The target is a DUF3347 domain-containing protein from Emticicia.

Target sequence: MKTIKHTIILIAFFASNTFAQNGKFDKIDAITANQVNTLINSYYAIKDALVATDGSKASIEAKNFLAKLDVIDQSKMTTEQKFFFKPLNERMSSDAKHISENKDPEHQREHFRELSTNMVSLIKAFGNTEDSFVQYCPMVKKSWLSNNKAIKNPYYGNKMLNCGKVTEIISKK

Starting binder sequence: DKEEEEEDFKEQFKFLVKMRKDIKEKVKNGEISKKEYRKEMKEFRKMYKRFLKDLKKAGNFGLLPLFIFLMKLV

The predicted pose of the binder on its target:
Amino acid sequence: MKTIKHTIILIAFFASNTFAQNGKFDKIDAITANQVNTLINSYYAIKDALVATDGSKASIEAKNFLAKLDVIDQSKMTTEQKFFFKPLNERMSSDAKHISENKDPEHQREHFRELSTNMVSLIKAFGNTEDSFVQYCPMVKKSWLSNNKAIKNPYYGNKMLNCGKVTEIISKK
Amino acid sequence: DKEEEEEDFKEQFKFLVKMRKDIKEKVKNGEISKKEYRKEMKEFRKMYKRFLKDLKKAGNFGLLPLFIFLMKLV
Repeated sequence: MKTIKHTIILIAFFASNTFAQNGKFDKIDAITANQVNTLINSYYAIKDALVATDGSKASIEAKNFLAKLDVIDQSKMTTEQKFFFKPLNERMSSDAKHISENKDPEHQREHFRELSTNMVSLIKAFGNTEDSFVQYCPMVKKSWLSNNKAIKNPYYGNKMLNCGKVTEIISKK
Repeated sequence: DKEEEEEDFKEQFKFLVKMRKDIKEKVKNGEISKKEYRKEMKEFRKMYKRFLKDLKKAGNFGLLPLFIFLMKLV
């Protein structure tokens, strides 16, 4: 019951309807899908750096994320997909830029919270080739996305490594 | 809903207890210095204060004195 309620609330908050689930766009160009998967993998590298409280590595991986975001070919998107993607692109670019420019992990984690929210929206719309786990930290009341079911908290690192729970599984496409 | 909010507070409290215990264990075992201990305990107290404010705002009067009492034991 609680898991279903949390899933519904989360989906409704982002989509304003009961259908906002994985694969919102039925037909994604294969090149776009591959570029989105590459972007998601670079997001996981930022996450892992923050789990390790490694601000220098998080900065480097955020630069890589920005490069992967910049090469996504929007010409392969439908008008509807572009409309969805453009505001996400702007927000993700802004947060990743802040992570790349300031090596203080606490500053980076503030932006990573927002980056994670937008990554969840991106995956739910465009899909992923691997299962993804939405994980929730009750202390900051924010989620992150992981490729691993095991909880390793990027907002606290070793201070609270196992703080969190899986709240949603976004199945692969 | 009130029951989901209560469970969220109980989960937050559990992690705060673990955080405080871990900080104390690390300084006891020499894994962190006394300076690092003071810095980590300051951050813990800031998080715990925020947790108590949130709990008071939620009107969860039965949990508040219990959590305060239990944290003193840690």

All structures and changes in binding described here are computational predictions, not measurements.

## Candidate 1: K57E

This swap reverses the charge of Lys57 in the binder's second helix. The starting design has no reliably placed interface, so the lysine has no known partner. The predicted effect is neutral. The binder's position remains uncertain with glutamate, and the starting design is kept.

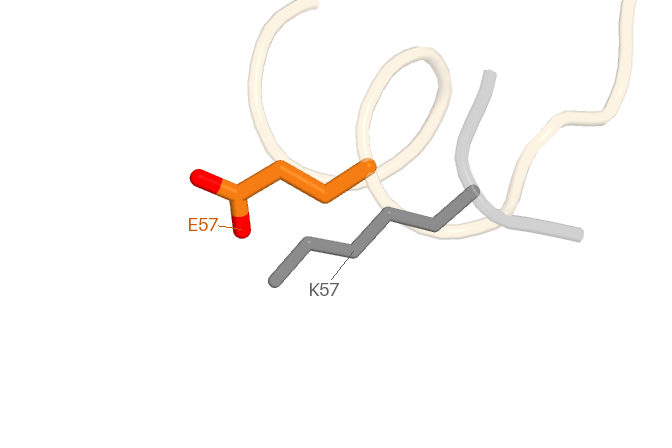
K57E is shown with no target residue near enough to draw; in the close-ups, old side chains are gray, new ones orange and target residues blue. Only one of the repeated predictions is pictured each time, with dashes for its possible hydrogen bonds; a bond that most other predictions lack is treated as absent in the text.

## Candidate 2: D8W

Asp8, in the binder's first helix and also without a known partner, becomes a large aromatic residue. The candidate ranks worse than the starting design. Tryptophan offers a broad surface to bury, but on its own it yields no settled binding mode.

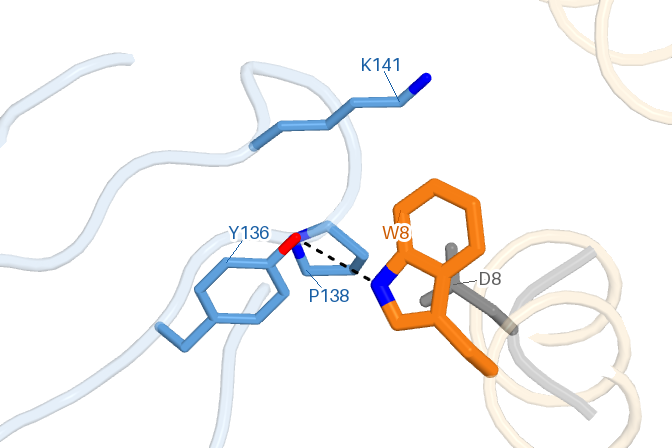
D8W is shown with the target's Tyr136, Pro138 and Lys141.

## Candidate 3: D1Y, E11D, L16V

Tyrosine replaces the binder's N-terminal Asp1, while Glu11 and Leu16 in the first helix are shortened. None has assignable contacts beforehand. Predicted affinity decreases. Aspartate and valine generally suit helices less well than the residues they replace, but with the binder still unplaced, no contact explains the result.

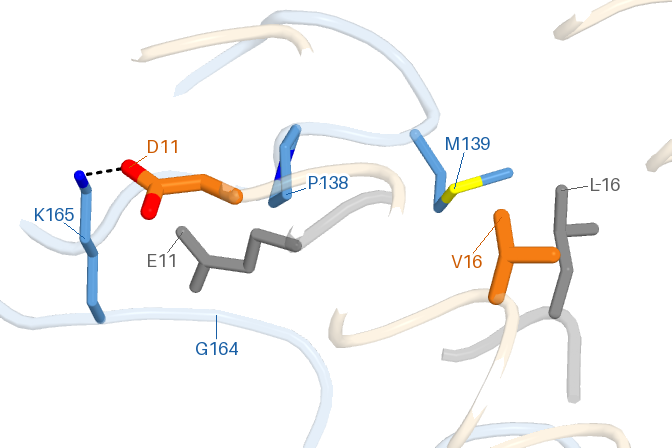
E11D and L16V appear with the target's Pro138, Met139, Gly164 and Lys165.

## Candidate 4: F15I, L16I, M47D

The binder's Phe15 and Leu16 become branched isoleucines, and Met47 in the second helix becomes acidic. What these hydrophobic residues touch at the start is unknown. The combination is predicted to be deleterious. No dependable interface emerges, and the effects of the swaps cannot be separated.

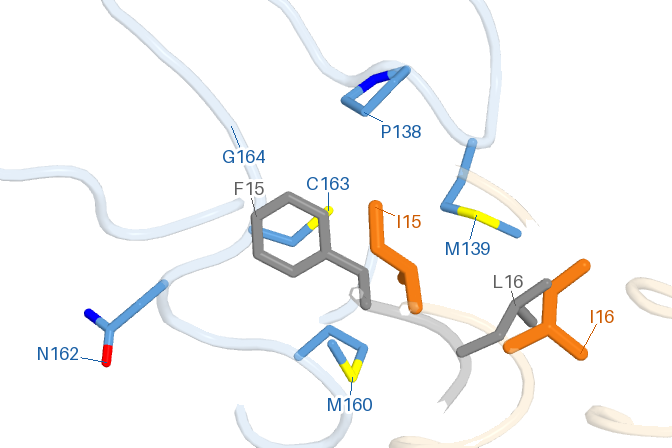
F15I and L16I are drawn with the target's Pro138, Met139, Met160 and Asn162 to Gly164.

## Candidate 5: E4R, E11I, M19Y

These swaps remove negative charge from the binder's first helix at Glu4 and Glu11 and put an aromatic ring in place of Met19, all positions without established contacts. The candidate is predicted to bind worse than the starting design. Its placement is also unresolved, leaving no structural explanation.

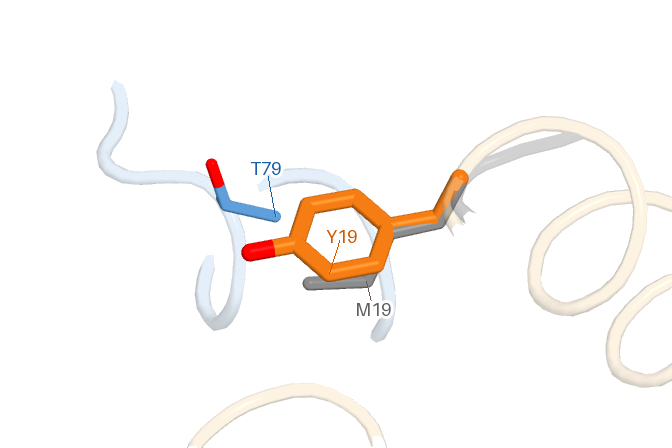
M19Y is shown with the target's Thr79, with the old binder laid onto the new pose.

## Candidate 6: D1G, D8L, E11Y, L16Y

The binder loses its acidic Asp1, Asp8 and Glu11, and Leu16 becomes tyrosine. Again, the old residues have no identifiable partners. The predicted effect is negative. Making the first helix more hydrophobic and aromatic in this way does not define an interface, and the starting design remains the best design so far.

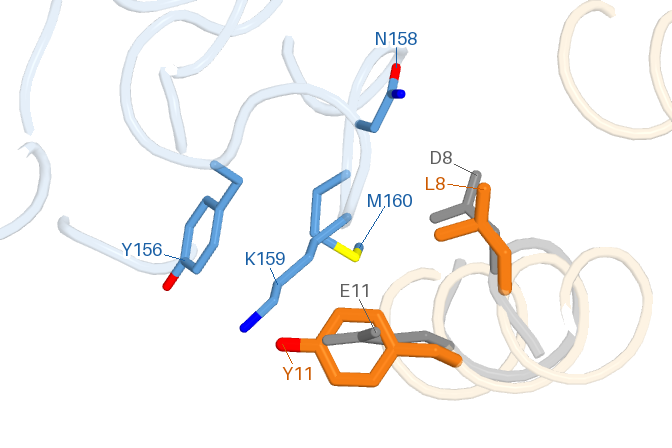
E11Y and D8L appear with the target's Tyr156, Asn158, Lys159 and Met160, with the old binder laid onto the new pose.

## Candidate 7: D8W, F15H, R50N, K53E

Tryptophan and histidine replace Asp8 and Phe15 in the binder's first helix, while the second loses the positive charges of Arg50 and Lys53. The old side chains have no defined contacts. Predicted affinity increases greatly, making this the best design so far, and all four swaps are carried forward.

The binder now sits in a definite position. Its Trp8 rests against the target's Pro138, Gly164 and Lys165 and hydrogen bonds to the Gly164 backbone, while its His15 lies against the target's Met160, Asn162 and Cys163. The binder's Asn50 contacts the target's Met139 and Lys141 and hydrogen bonds to the Met139 backbone. Its Glu53 forms a salt bridge with the same lysine.

Replacing positive charges near the target's Lys141 plausibly turns repulsion into attraction. No single swap can take the credit, though, and since D8W alone ranks worse, any benefit from the tryptophan seems to depend on the other changes.

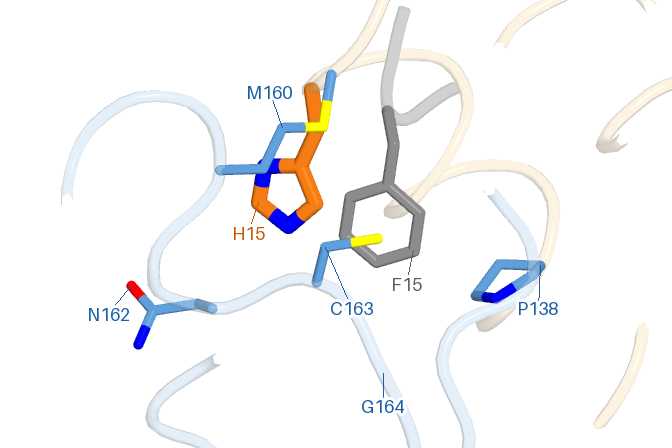
F15H is shown with the target's Pro138, Met160, Asn162, Cys163 and Gly164.

## Candidate 8: M47A

The binder's Met47, which lies against the target's Met139, Tyr156 and Met160, is cut back to alanine. This candidate ranks better and becomes the best design so far.

Of the old partners, alanine keeps only Met139. Elsewhere, the binder's Gln12 gains contact with the target's Pro138, and its Leu16 loses contact with the target's Met160. A small, helix-friendly residue may let the binder settle more comfortably against these bulky side chains, even though it touches less.

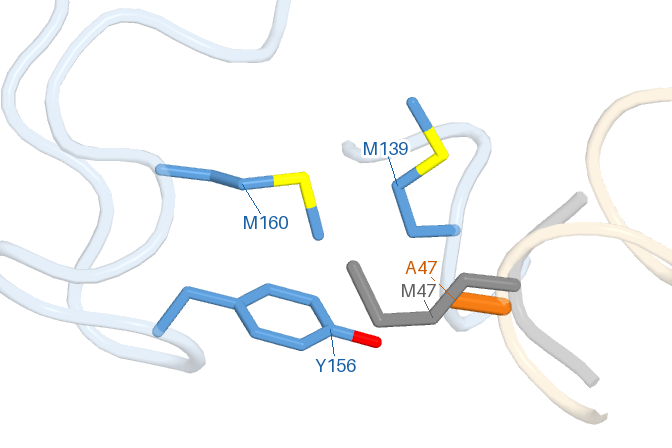
M47A is drawn with the target's Met139, Tyr156 and Met160.

## Candidate 9: K46R

Lys46, in the binder's second helix, only grazes the target's Met139, and this swap preserves its charge. The candidate ranks about the same as the best design so far. Arginine makes the same marginal contact, which probably explains the lack of change, and lysine stays.

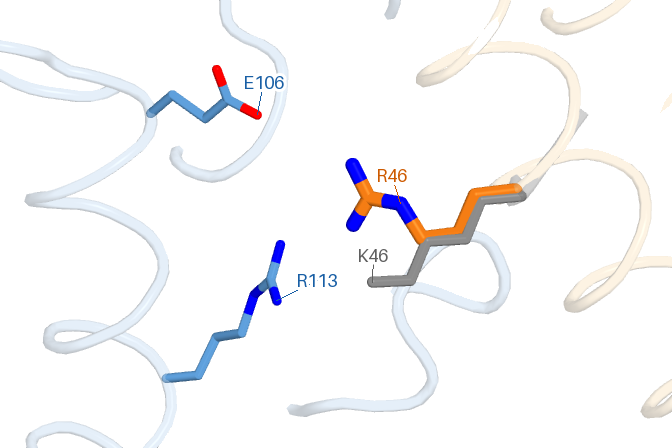
K46R appears with the target's Glu106 and Arg113.

## Candidate 10: A47F

The binder's Ala47, in contact with the target's Met139, is enlarged to phenylalanine. The swap is predicted to be strongly deleterious, and the binder can no longer be placed reliably.

Space seems limited here. Flexible methionine can be accommodated and alanine ranks better, whereas a rigid ring probably holds the second helix away from the target, however hydrophobic its surroundings.

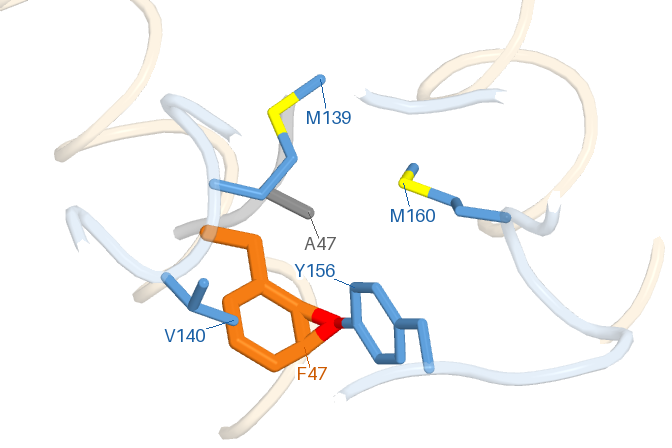
A47F is shown with the target's Met139, Val140, Tyr156 and Met160.

## Candidate 11: Q12K

Gln12, in the binder's first helix, sits against the target's Pro138 and Cys163 and hydrogen bonds to the backbone of Gly164. With lysine in its place, the candidate is predicted to bind far worse, and the binding mode becomes uncertain.

Glutamine's neutral amide can both donate and accept hydrogen bonds. Lysine probably cannot reproduce its fit to the backbone, and brings a charge that is costly to bury. Gln12 is retained.

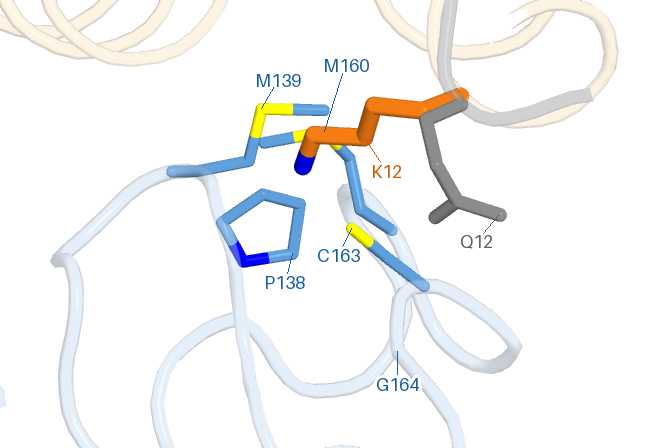
Q12K appears with the target's Pro138, Met139, Met160, Cys163 and Gly164, with the variant laid onto the earlier design's pose.

## Candidate 12: Y37F

This swap removes the hydroxyl from the binder's Tyr37, a second-helix residue with no persistent contact with the target. Predicted affinity is essentially unchanged. Phenylalanine also stays out of the interface, so the hydroxyl seems unimportant there, and the swap is not kept.

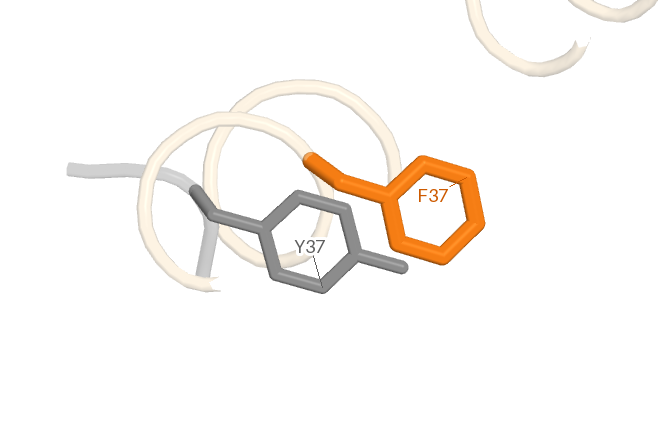
Y37F is shown with no target residue near enough to draw.

## Candidate 13: M19Y, E43D, A47D, E53A

The binder's Met19 touches the target's Met160, and its Ala47 touches Met139. Its Glu43 lies against the target's Tyr156 and pairs with Lys159, though it is also near the like-charged Glu106. Its Glu53 pairs with the target's Lys141. With all four replaced, the candidate ranks far worse and loses its defined position.

Several causes are plausible. Aspartate at binder position 47 puts charge against a hydrophobic patch, the shorter Asp43 may not reach its lysine, and Ala53 cannot form a salt bridge. The part played by each, or by Tyr19, is unknown.

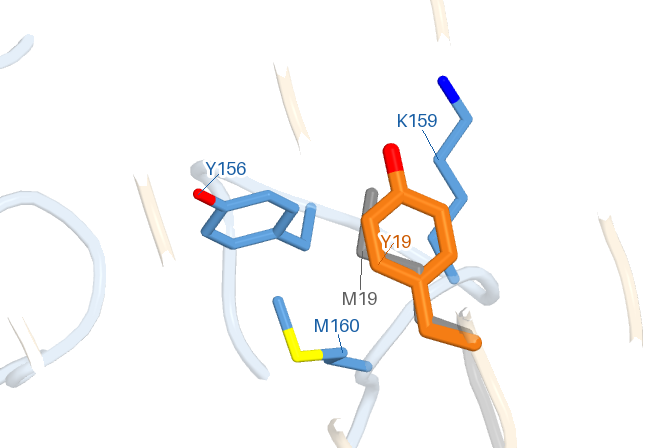
M19Y is drawn with the target's Tyr156, Lys159 and Met160, with the variant laid onto the earlier design's pose.

## Candidate 14: F51I

Phe51, in the binder's second helix, rests on the target's Met139 and is replaced by a smaller, branched hydrophobic residue. The predicted effect is strongly negative.

Isoleucine touches the target's Pro138 as well as Met139. The binder's Met19 also reaches the target's Tyr156, and its Asp54 pairs with Lys141. However, the binder's Trp8 and Gln12 lose their hydrogen bonds to the target's Gly164 backbone, and its His15 loses contact with Asn162. The phenylalanine ring may therefore help hold both helices in register, a role the new contacts apparently cannot replace.

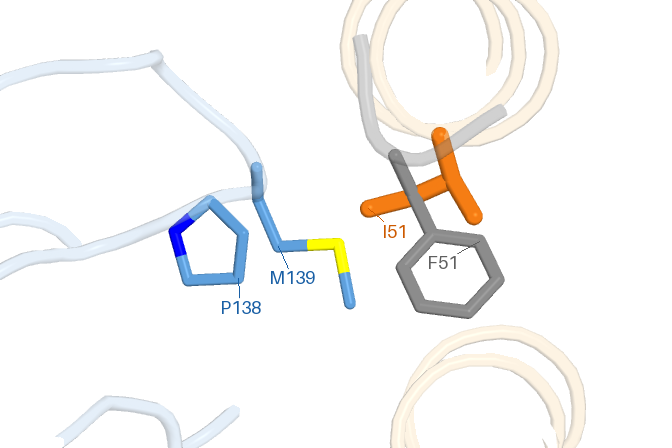
F51I is shown with the target's Pro138 and Met139.

## Candidate 15: M19F, E25R, K57E

The binder's Met19, which touches the target's Met160, becomes aromatic. Charges are reversed at the binder's Glu25 and Lys57, neither of which makes a lasting contact. Predicted affinity increases, and all three swaps enter the best design so far.

Phe19 spans the target's Lys159 and Met160, Glu57 forms a salt bridge with the target's Lys141, and Arg25 stays clear of the interface. The binder's Trp8 gains contact with the target's Tyr136, its His15 hydrogen bonds to the Asn162 backbone, and its Leu16 returns to Met160.

Broader packing and better charge matching could both contribute, although neither is isolated. K57E is neutral in the starting design, so it may help only once the binder is positioned beside the target's lysine.

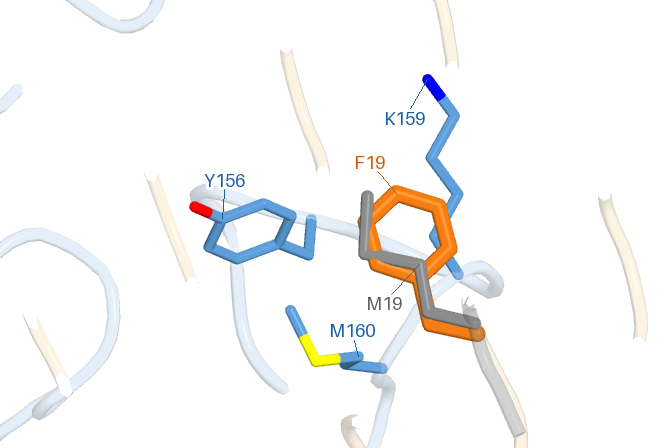
M19F appears with the target's Tyr156, Lys159 and Met160.

## Candidate 16: Q12L, F19H, E53M, D54Q

The binder's Gln12 contacts the target's Pro138 and Cys163 and hydrogen bonds to Gly164, while its Phe19 covers Lys159 and Met160. Its Glu53 pairs with the target's Lys141, and its Asp54 touches and hydrogen bonds to Tyr136. Replacing them together is predicted to be highly deleterious.

The binder's Leu12 meets the target's Pro138 and Met139 but cannot make the side-chain hydrogen bond, and its Met53 only brushes Lys141. His19 keeps the old partners, while Gln54 retains the bond to the target's Tyr136 and adds packing and a backbone hydrogen bond at Pro138. Elsewhere, the binder's Trp8 loses both packing and hydrogen bonding with the target's Gly164, and its Glu43 leaves Tyr156. The lost Gly164 bonds and salt bridge are likely causes, though no swap can be blamed individually.

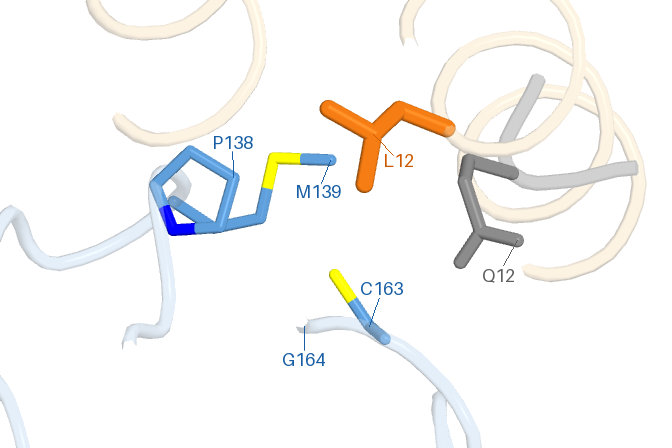
Q12L is drawn with the target's Pro138, Met139, Cys163 and Gly164.

## What the target wants from a binder

Candidate 15 is the best design overall and ranks far better than the start, with a confidently modelled interface. It carries D8W, F15H, M19F, E25R, M47A, R50N, K53E and K57E.

Final binder sequence: DKEEEEEWFKEQFKHLVKFRKDIKRKVKNGEISKKEYRKEMKEFRKAYKNFLEDLKEAGNFGLLPLFIFLMKLV

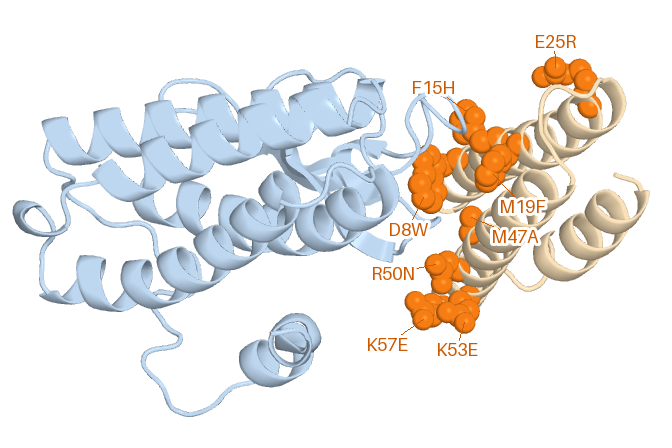
The final complex shows the target in pale blue and the binder in pale orange, with side chains that differ from the start as orange spheres.

The predictions favor a first helix that combines packing with hydrogen bonds to the target's loop backbone. The binder's Trp8 and Gln12 bond to Gly164, and its His15 to Asn162. Its hydrophobic Leu16 and Phe19 cover the target's Met160.

On the second helix, the predictions favor small Ala47 and aromatic Phe51 against the target's Met139, with neutral, polar Asn50 bonding to that residue's backbone. Around this patch, the favored design matches the target's charges: the binder's Glu53 and Glu57 pair with Lys141, its Glu40 and Glu43 with Lys159, and its Lys39 with Glu106. Its Asp54 hydrogen bonds to the target's Tyr136. Many of these residues are supported only by modelled contacts or combined swaps.

The clearest things to avoid in the binder, each isolated by a single swap, are a bulky ring at position 47, lysine at 12 and isoleucine at 51. Conservative swaps at 37 and 46 make little predicted difference, although the binder's Lys46 remains near the target's like-charged Arg113. Overall, the predictions favor preserving the backbone hydrogen bonds and the close fit around the target's Met139 over simply adding contacts.